The target was a DUF3140 domain-containing protein from Micromonosporaceae.

Target sequence: MARTTTEVDVLWQEFHTMVNMTSAQLRDWLAANPTVRGQEAPGVAREEPEGDLESMGWRVVSILGKRKTDLTTDDKQLMELVIGILQDRLANRPQAGQPADDDWRREVMLLGHDPLRAS

Starting nanobody, numbered sequentially along the chain: QVQLVESGGGLVQAGGSLTLSCVASGRINRYFTMGWFRQAPGKEREFVAAIQWRDGSTNYADSVKGRFTISRDDAKNTVYLQMNSLKPEETAVYYCAAGYVLPGDLRLSNFEYWGQGTQVTVSS

Co-folded model of the target and the binder:
């Protein structure tokens, strides 16, 4: 089902509210902070679900470089997923200074949200 | 966090009908997917049905298509599973599940939030 022009405008605005990094900023950050997959602890099987946050982050870089009119259906579905995840994570931030907060910060950065920027 | 509470399970005769409910509490947003999985004794938990909060679109396991209907009530943050023409093989614990899940990837591992389950027993 194709989205209307108004629905795409709202989605675009919501996306750029949640994703506060530029394409270049996110690209540079992802390149500097890769997931260490080849160094997993022995004896721990890691199953990677589709939609891995890092993989999603690289797709966000691509979307940020597009015109709104060039968004594919797959792009729009990913934008909705990213918005949903970011809204959930921002609503449920762990206590500052705890190890879980470090994990939280990485998760939101992977999707293009830098919590140190003014929101 | 989001909490999911199921209700409506019970004993029903084969060919009968039952409606399950799941109420979500906590902070949810419109991009939520809610759905149902089930687990029979000694078997893996399997997908039954899902509904997307944004647009109400639905997905069903092939084994239940035409007999089960998932629906929602936005005002109550509730999803319903209407189960008709129930078979004894559908005896299981039914779990409400939710998360931010792509429509093409409704695997169990992609759902972050889970209810405690409600027993459905279909007698022959």
């Amino acid at each position: 089902m194709a989205r209307t022009t108004t629905e795409v405008d709202v989605l675009w605005q919501e996306f750029h509210t949640m994703v506060n990094m530029t394409s270049a900023q996110l690209r540079d950050w992802l390149a500097a902070n890769p997931t260490v997959r080849g160094q997993e602890a022995p004896g721990v099987a890691r199953e990677e679900p589709e939609g891995d946050l890092e993989s999603m982050g690289w797709r966000v870089v691509s979307i940020l470089g597009k015109r709104k009119t060039d968004l594919t259906t797959d792009d729009k579905q990913l934008m909705e997923l990213v918005i949903g995840i970011l809204q959930d994570r921002l609503a449920n931030r762990p206590q500052a200074g705890q190890p879980a907060d470090d994990d939280w910060r990485r998760e939101v950065m992977l999707l293009g949200h830098d919590p140190l920027r003014a929101s | 966090q989001v909490q999911l509470v199921e209700s409506g399970g019970g004993l029903v005769q084969a060919g009968g009908s039952l409606t399950l409910s799941c109420v979500a509490s906590g902070r949810i947003n419109r991009y939520f997917t809610m759905g149902w999985f089930r687990q029979a004794p000694g078997k893996e938990r399997e997908f039954v049905a899902a509904i997307q909060w944004r647009d109400g679109s639905t997905n069903y396991a092939d084994s239940v298509k035409g007999r089960f209907t998932i629906s929602r009530d936005d005002a109550k943050n509730t999803v319903y599973l209407q189960m008709n023409s129930l078979k004894p093989e559908e005896t299981a614990v039914y779990y409400c599940a939710a998360g931010y899940v792509l429509p093409g990837d409704l695997r169990l591992s992609n759902f972050e939030y889970w209810g405690q389950g409600t027993q459905v027993t279909v007698s022959s």

All structures and binding outcomes here were predicted by computer, and none was measured.

The first variant, N29Y in the nanobody's CDR1, scored far below the starting design. Asn29 had hydrogen-bonded to the backbone of target Gly84 and rested against Gln87. With tyrosine there, the nanobody could not be placed reliably on the target. A bulky ring may be a poor substitute for a small amide so close to a helix. The starting design remained the current lead.

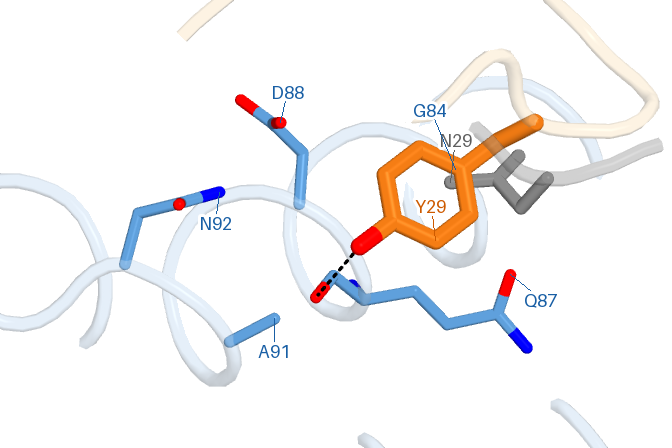
N29Y, with the old side chain in gray, the new one in orange, and target Gly84, Gln87, Asp88, Ala91 and Asn92 in blue. These views use one predicted model apiece and draw its polar contacts as dashes; the description keeps to bonds found in a majority of the models.

L102A and S109R, both in CDR3, together outperformed the starting design in silico and gave a new current lead. Leu102 had lain against target Gln77 and Leu81, whereas alanine only grazed Leu81. Neither serine nor arginine at 109 held a steady contact. These contacts did not explain the gain, although they suggested that the leucine's bulk was dispensable.

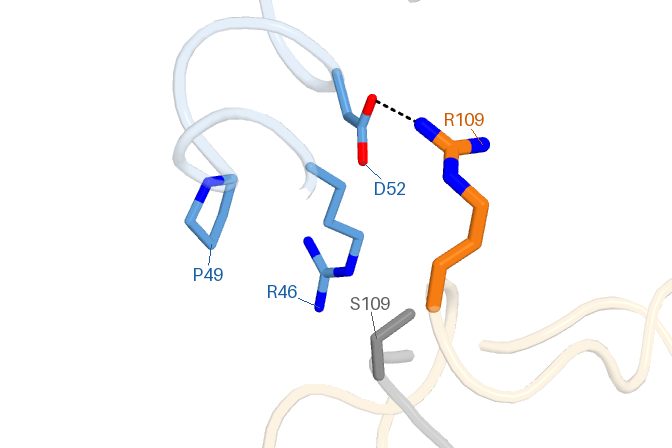
S109R, shown with target Arg46, Pro49 and Asp52.

E112Y in CDR3 was predicted to be strongly deleterious and was dropped. Glu112 had formed a salt bridge with target Arg89 while sitting near the like-charged Asp88. Tyrosine removed the charge behind both the attraction and the repulsion, and no dependable binding mode emerged. The salt bridge may have been worth more than the repulsion cost.

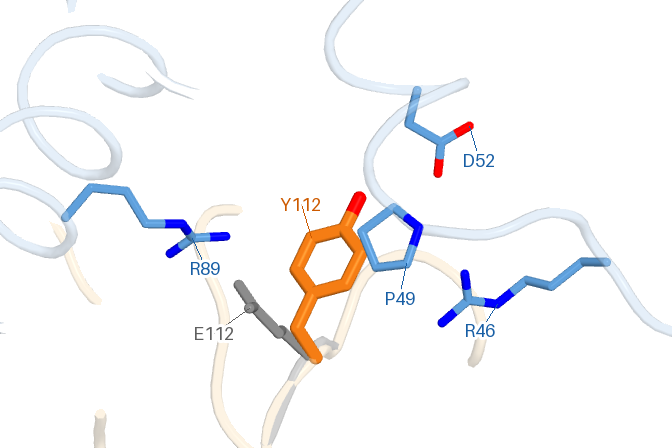
E112Y laid onto the earlier design's pose, with target Arg46, Pro49, Asp52 and Arg89.

Pairing R30Y in CDR1 with Y100H in CDR3 put the next variant far below the current lead. Arg30 had made a salt bridge with target Glu14, and Tyr100 had covered target Gly84, Ile85 and Asp88. The variant's placement was uncertain. Either the lost positive charge or the smaller, more polar ring could have been responsible, and neither change was kept.

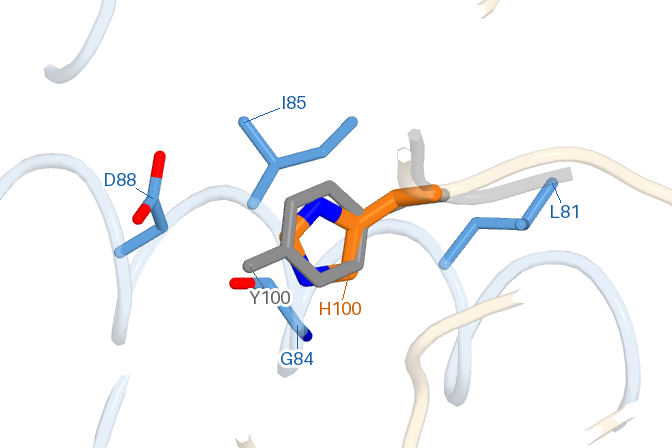
Y100H, shown with target Leu81, Gly84, Ile85 and Asp88.

Y31F in CDR1 with Y113L in CDR3 also underperformed badly in silico. Tyr31 had hydrogen-bonded to target Glu14, and Tyr113 to target Asp88. Neither new side chain could make such a bond to a carboxylate, and modelling found no convincing complex. The pair was discarded without showing which tyrosine mattered more.

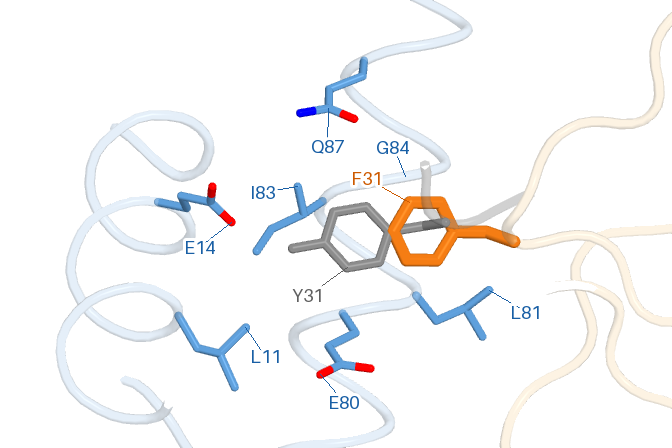
Y31F among target residues including Glu14, Glu80, Ile83 and Gly84.

A variant combining M34L in CDR1 with L108A and N110R in CDR3 scored above the current lead and replaced it. Positions 34 and 108 had no steady target contact before or after. Asn110 had none either, but Arg110 formed a salt bridge with target Asp52. Elsewhere, nanobody Tyr100 gained a hydrogen bond to the Gly84 backbone, while Asn29 stopped leaning on target Gln87. A long, positive side chain reaching an acid was a plausible source of the gain, though N110R was never tested alone.

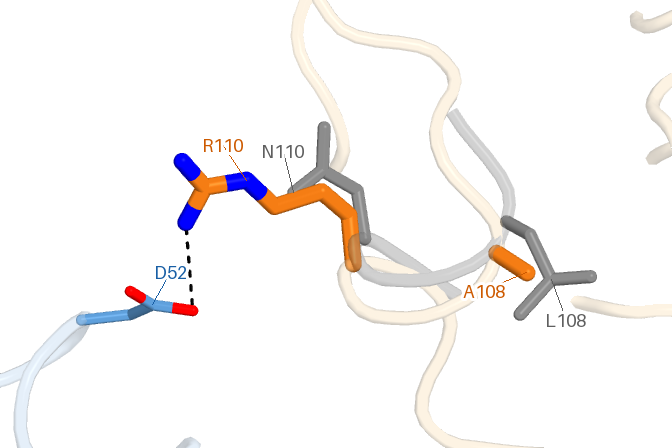
N110R and L108A, shown with target Asp52.

N29K and F32W in CDR1, together with E112A, were predicted to be deleterious and were not carried forward. The nanobody adopted a different pose. Lys29 lacked asparagine's hydrogen bond to the target's Gly84 backbone, and Trp32 lost phenylalanine's faint touch on Asp88, with neither finding a steady partner. Ala112 sat against target Gly51, where glutamate had paired with Arg89. With the whole pose altered, no single change could be blamed.

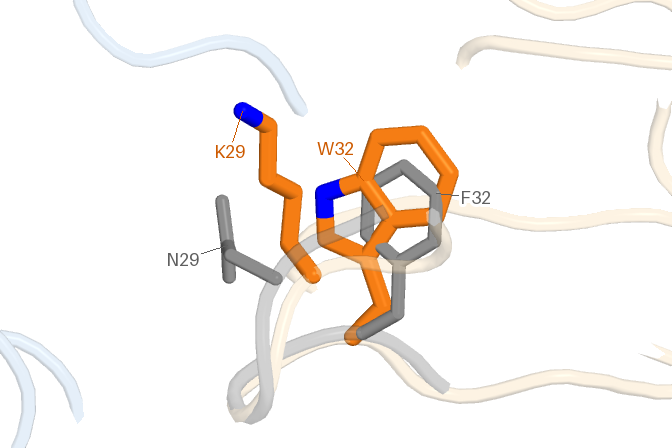
N29K and F32W, with the old binder laid onto the new pose and no target residue near enough to draw.

The combination of Y31W, Y100S and R109H scored far below the current lead. Besides bonding to target Glu14, Tyr31 had nestled against it and against Glu80, Ile83 and Gly84. Tyr100 had covered target Gly84, Ile85 and Asp88, with hydrogen bonds to the Gly84 backbone and Asp88. Arg109 had by now formed a salt bridge with target Asp52. Enlarging one ring, removing the other and substituting a mostly neutral histidine could each have hurt, and the variant had no reliable pose to tell them apart.

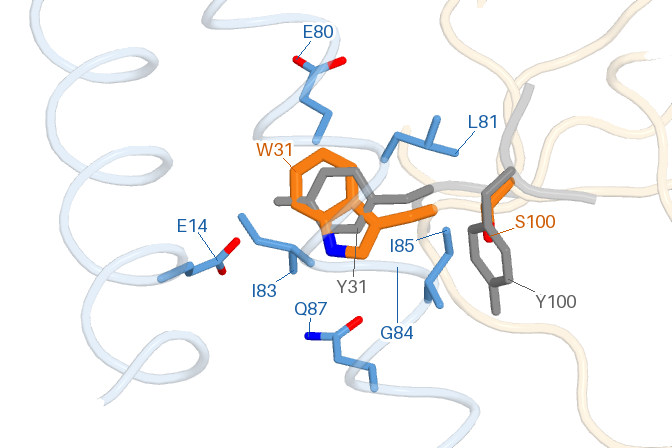
Y31W and Y100S, with target residues including Glu14, Glu80, Ile83, Gly84 and Ile85.

On its own, Y31R heavily underperformed the current lead in silico. Arginine formed salt bridges with target Glu14 and Glu80 and still lay against Glu80, Ile83 and Gly84. However, nanobody Arg30 lost its own bridge to Glu14, Tyr100 lost its hydrogen bond to target Asp88, and Glu112 came close to that same acid. Asn29 also switched its hydrogen bond from target Gly84 to Gln87. The new salt bridges apparently came at the expense of existing interactions, and a flexible chain may have filled this spot less well than a flat ring.

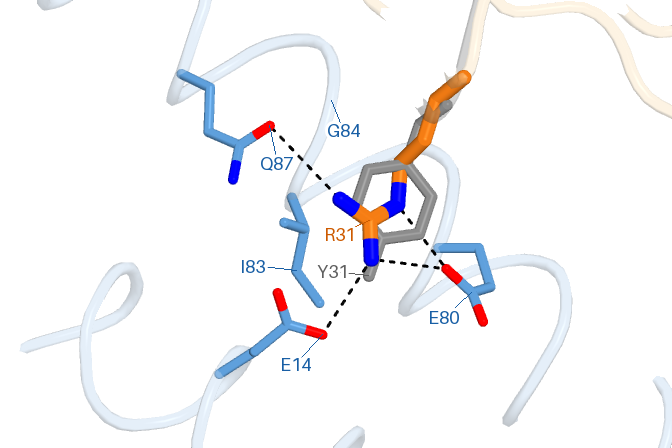
Y31R, shown with target Glu14, Glu80, Ile83, Gly84 and Gln87.

The single change Y113K was predicted to be beneficial, and this variant became the current lead. Tyr113 had hydrogen-bonded to target Asp88, while lysine made no lasting contact. Nanobody Asn29 traded its bond to the Gly84 backbone for one to Gln87, Gln1 lost a backbone hydrogen bond to target Asn92, and Glu112 ended up near Asp88. Tyr31 stopped pressing on target Glu14 but kept its hydrogen bond. The contacts offered no clear explanation, though extra positive charge may have suited this acidic surface.

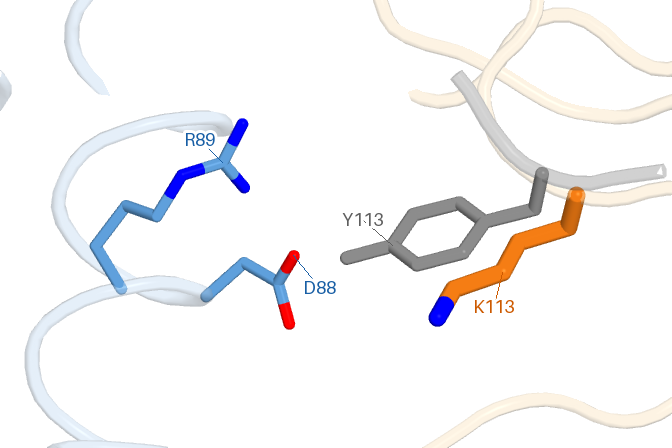
Y113K, shown with target Asp88 and Arg89.

Y31N with Y100R scored far below that new lead. The changes removed both the ring lying on target Glu80, Ile83 and Gly84 and the ring lying on Gly84, Ile85 and Asp88, and no trustworthy complex was predicted. Glycine leaves an open patch on a helix, which aromatic rings probably covered better than a short amide and a flexible, charged chain could.

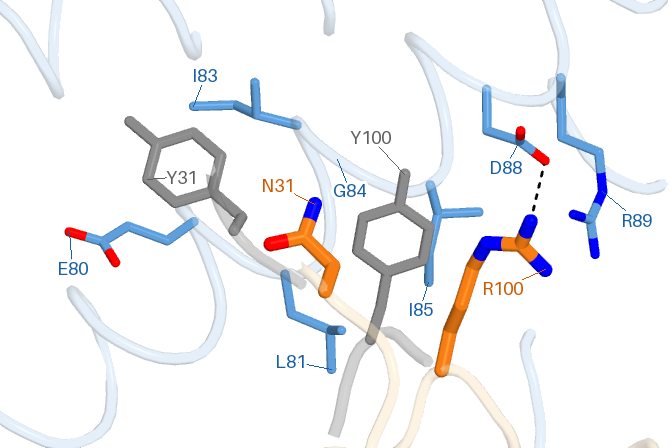
Y100R and Y31N, with target residues including Glu80, Ile83, Gly84, Ile85 and Asp88.

N29Y, tried again on the current lead, was once more predicted to be strongly deleterious. This time the complex could be modelled, with Tyr29 resting against target Gln87 and Asp88 but lacking asparagine's hydrogen bond to Gln87. The added surface contact apparently did not make up for losing a compact polar partner.

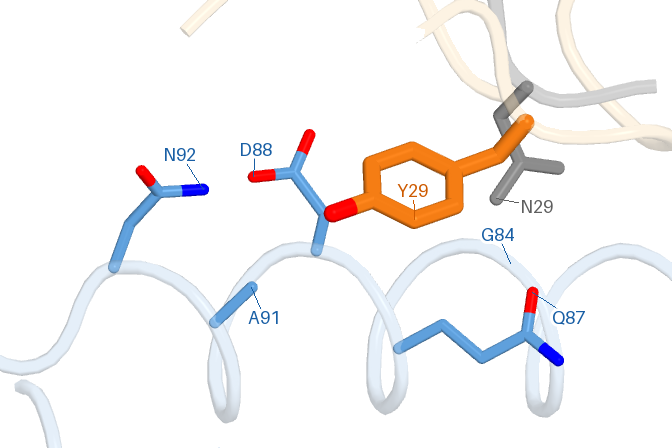
N29Y in the later background, with target Gly84, Gln87, Asp88, Ala91 and Asn92.

Y31L underperformed by a wide margin in silico. Leucine could not reproduce tyrosine's hydrogen bond to target Glu14 or lay a flat face across Glu80, Ile83 and Gly84, and the nanobody's position became uncertain. Hydrophobicity alone seemed insufficient here.

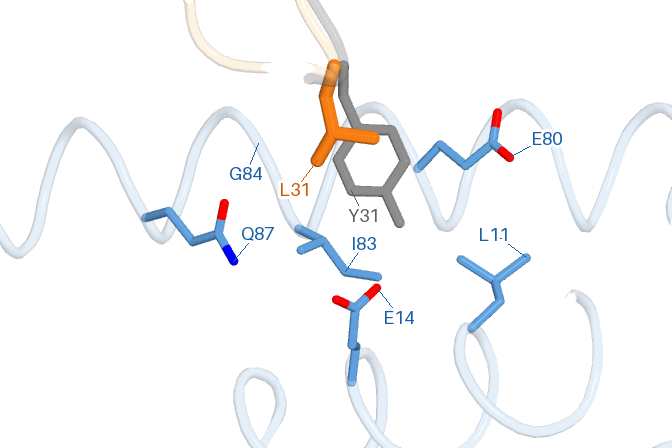
Y31L laid onto the earlier design's pose, with target residues including Glu14, Glu80, Ile83 and Gly84.

With R30N in CDR1 and R54W in CDR2, the design scored far below the current lead. Arg30 had paired with target Glu14. Arg54 had leaned on target Glu80 and formed a salt bridge with it, despite the target's own Arg3 nearby. The variant gave no credible binding geometry. Losing charge complementarity was a likely cause, although the two changes were not separated and tryptophan's bulk may have contributed.

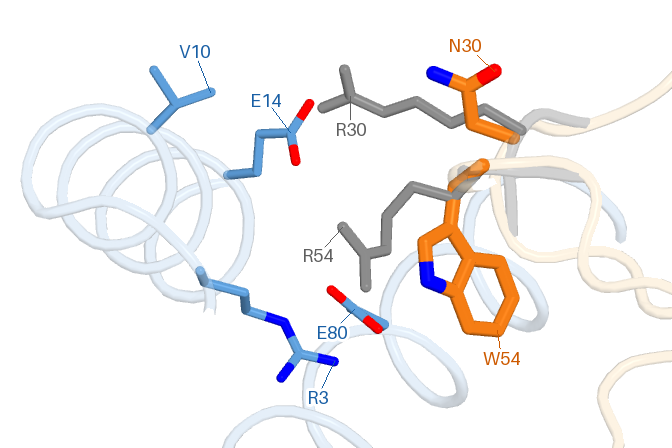
R54W and R30N laid onto the earlier design's pose, with target Arg3, Val10, Glu14 and Glu80.

N29S plus Y31R was predicted to be highly deleterious, leaving the current lead in place. The shorter Ser29 lost asparagine's hydrogen bond to target Gln87 and found no steady replacement. Arg31 again bridged to target Glu14 and Glu80 and touched Ile83, but it no longer covered Gly84, and nanobody Arg54 lost its packing against Glu80. Since Y31R had already fared poorly alone, serine's share of the loss was unclear.

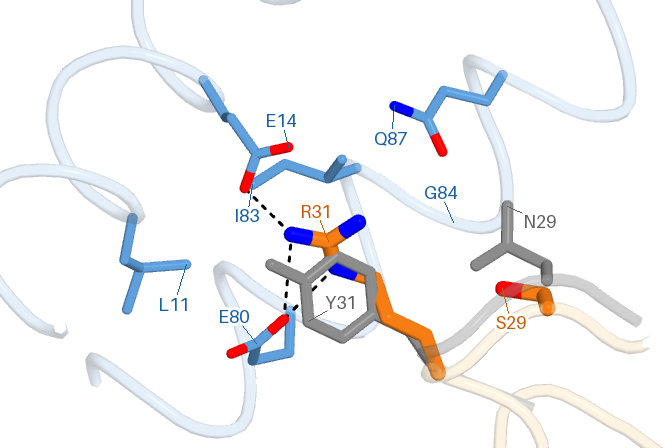
Y31R and N29S, with target residues including Glu14, Glu80, Ile83, Gly84 and Gln87.

The best design overall was therefore the Y113K variant, which also carried M34L, L102A, L108A, S109R and N110R. It scored far above the starting nanobody, and its interface was predicted with confidence.

Final sequence: QVQLVESGGGLVQAGGSLTLSCVASGRINRYFTLGWFRQAPGKEREFVAAIQWRDGSTNYADSVKGRFTISRDDAKNTVYLQMNSLKPEETAVYYCAAGYVAPGDLRARRFEKWGQGTQVTVSS

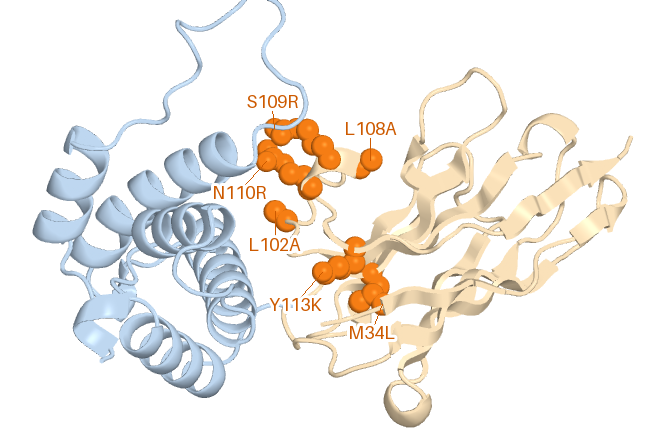
The final complex, with the target in pale blue, the nanobody in pale orange and the side chains that differ from the start as orange spheres.

For this target, the predictions favored a binder that laid two tyrosines on the helix around Gly84 and met the surrounding acids with arginines. Nanobody Tyr31 covered target Glu80, Ile83 and Gly84 while hydrogen-bonding to Glu14, and neither leucine nor arginine could stand in for it. Tyr100 covered target Gly84, Ile85 and Asp88 and bonded to the Gly84 backbone, although it was only ever changed alongside other residues.

Around that core, the favored design paired nanobody Arg30 with target Glu14, Arg54 with Glu80, and Arg109 and Arg110 with Asp52. The predictions also preferred a compact, hydrogen-bonding asparagine at binder position 29, a glutamate at 112 facing target Arg89, and lysine over tyrosine at 113, even without a steady contact. They argued against bulky residues at 29, replacing either central tyrosine, or neutralizing the salt-bridge partners. Added positive charge featured in every predicted improvement, but always at CDR3 positions 109, 110 or 113, with the aromatic core left intact.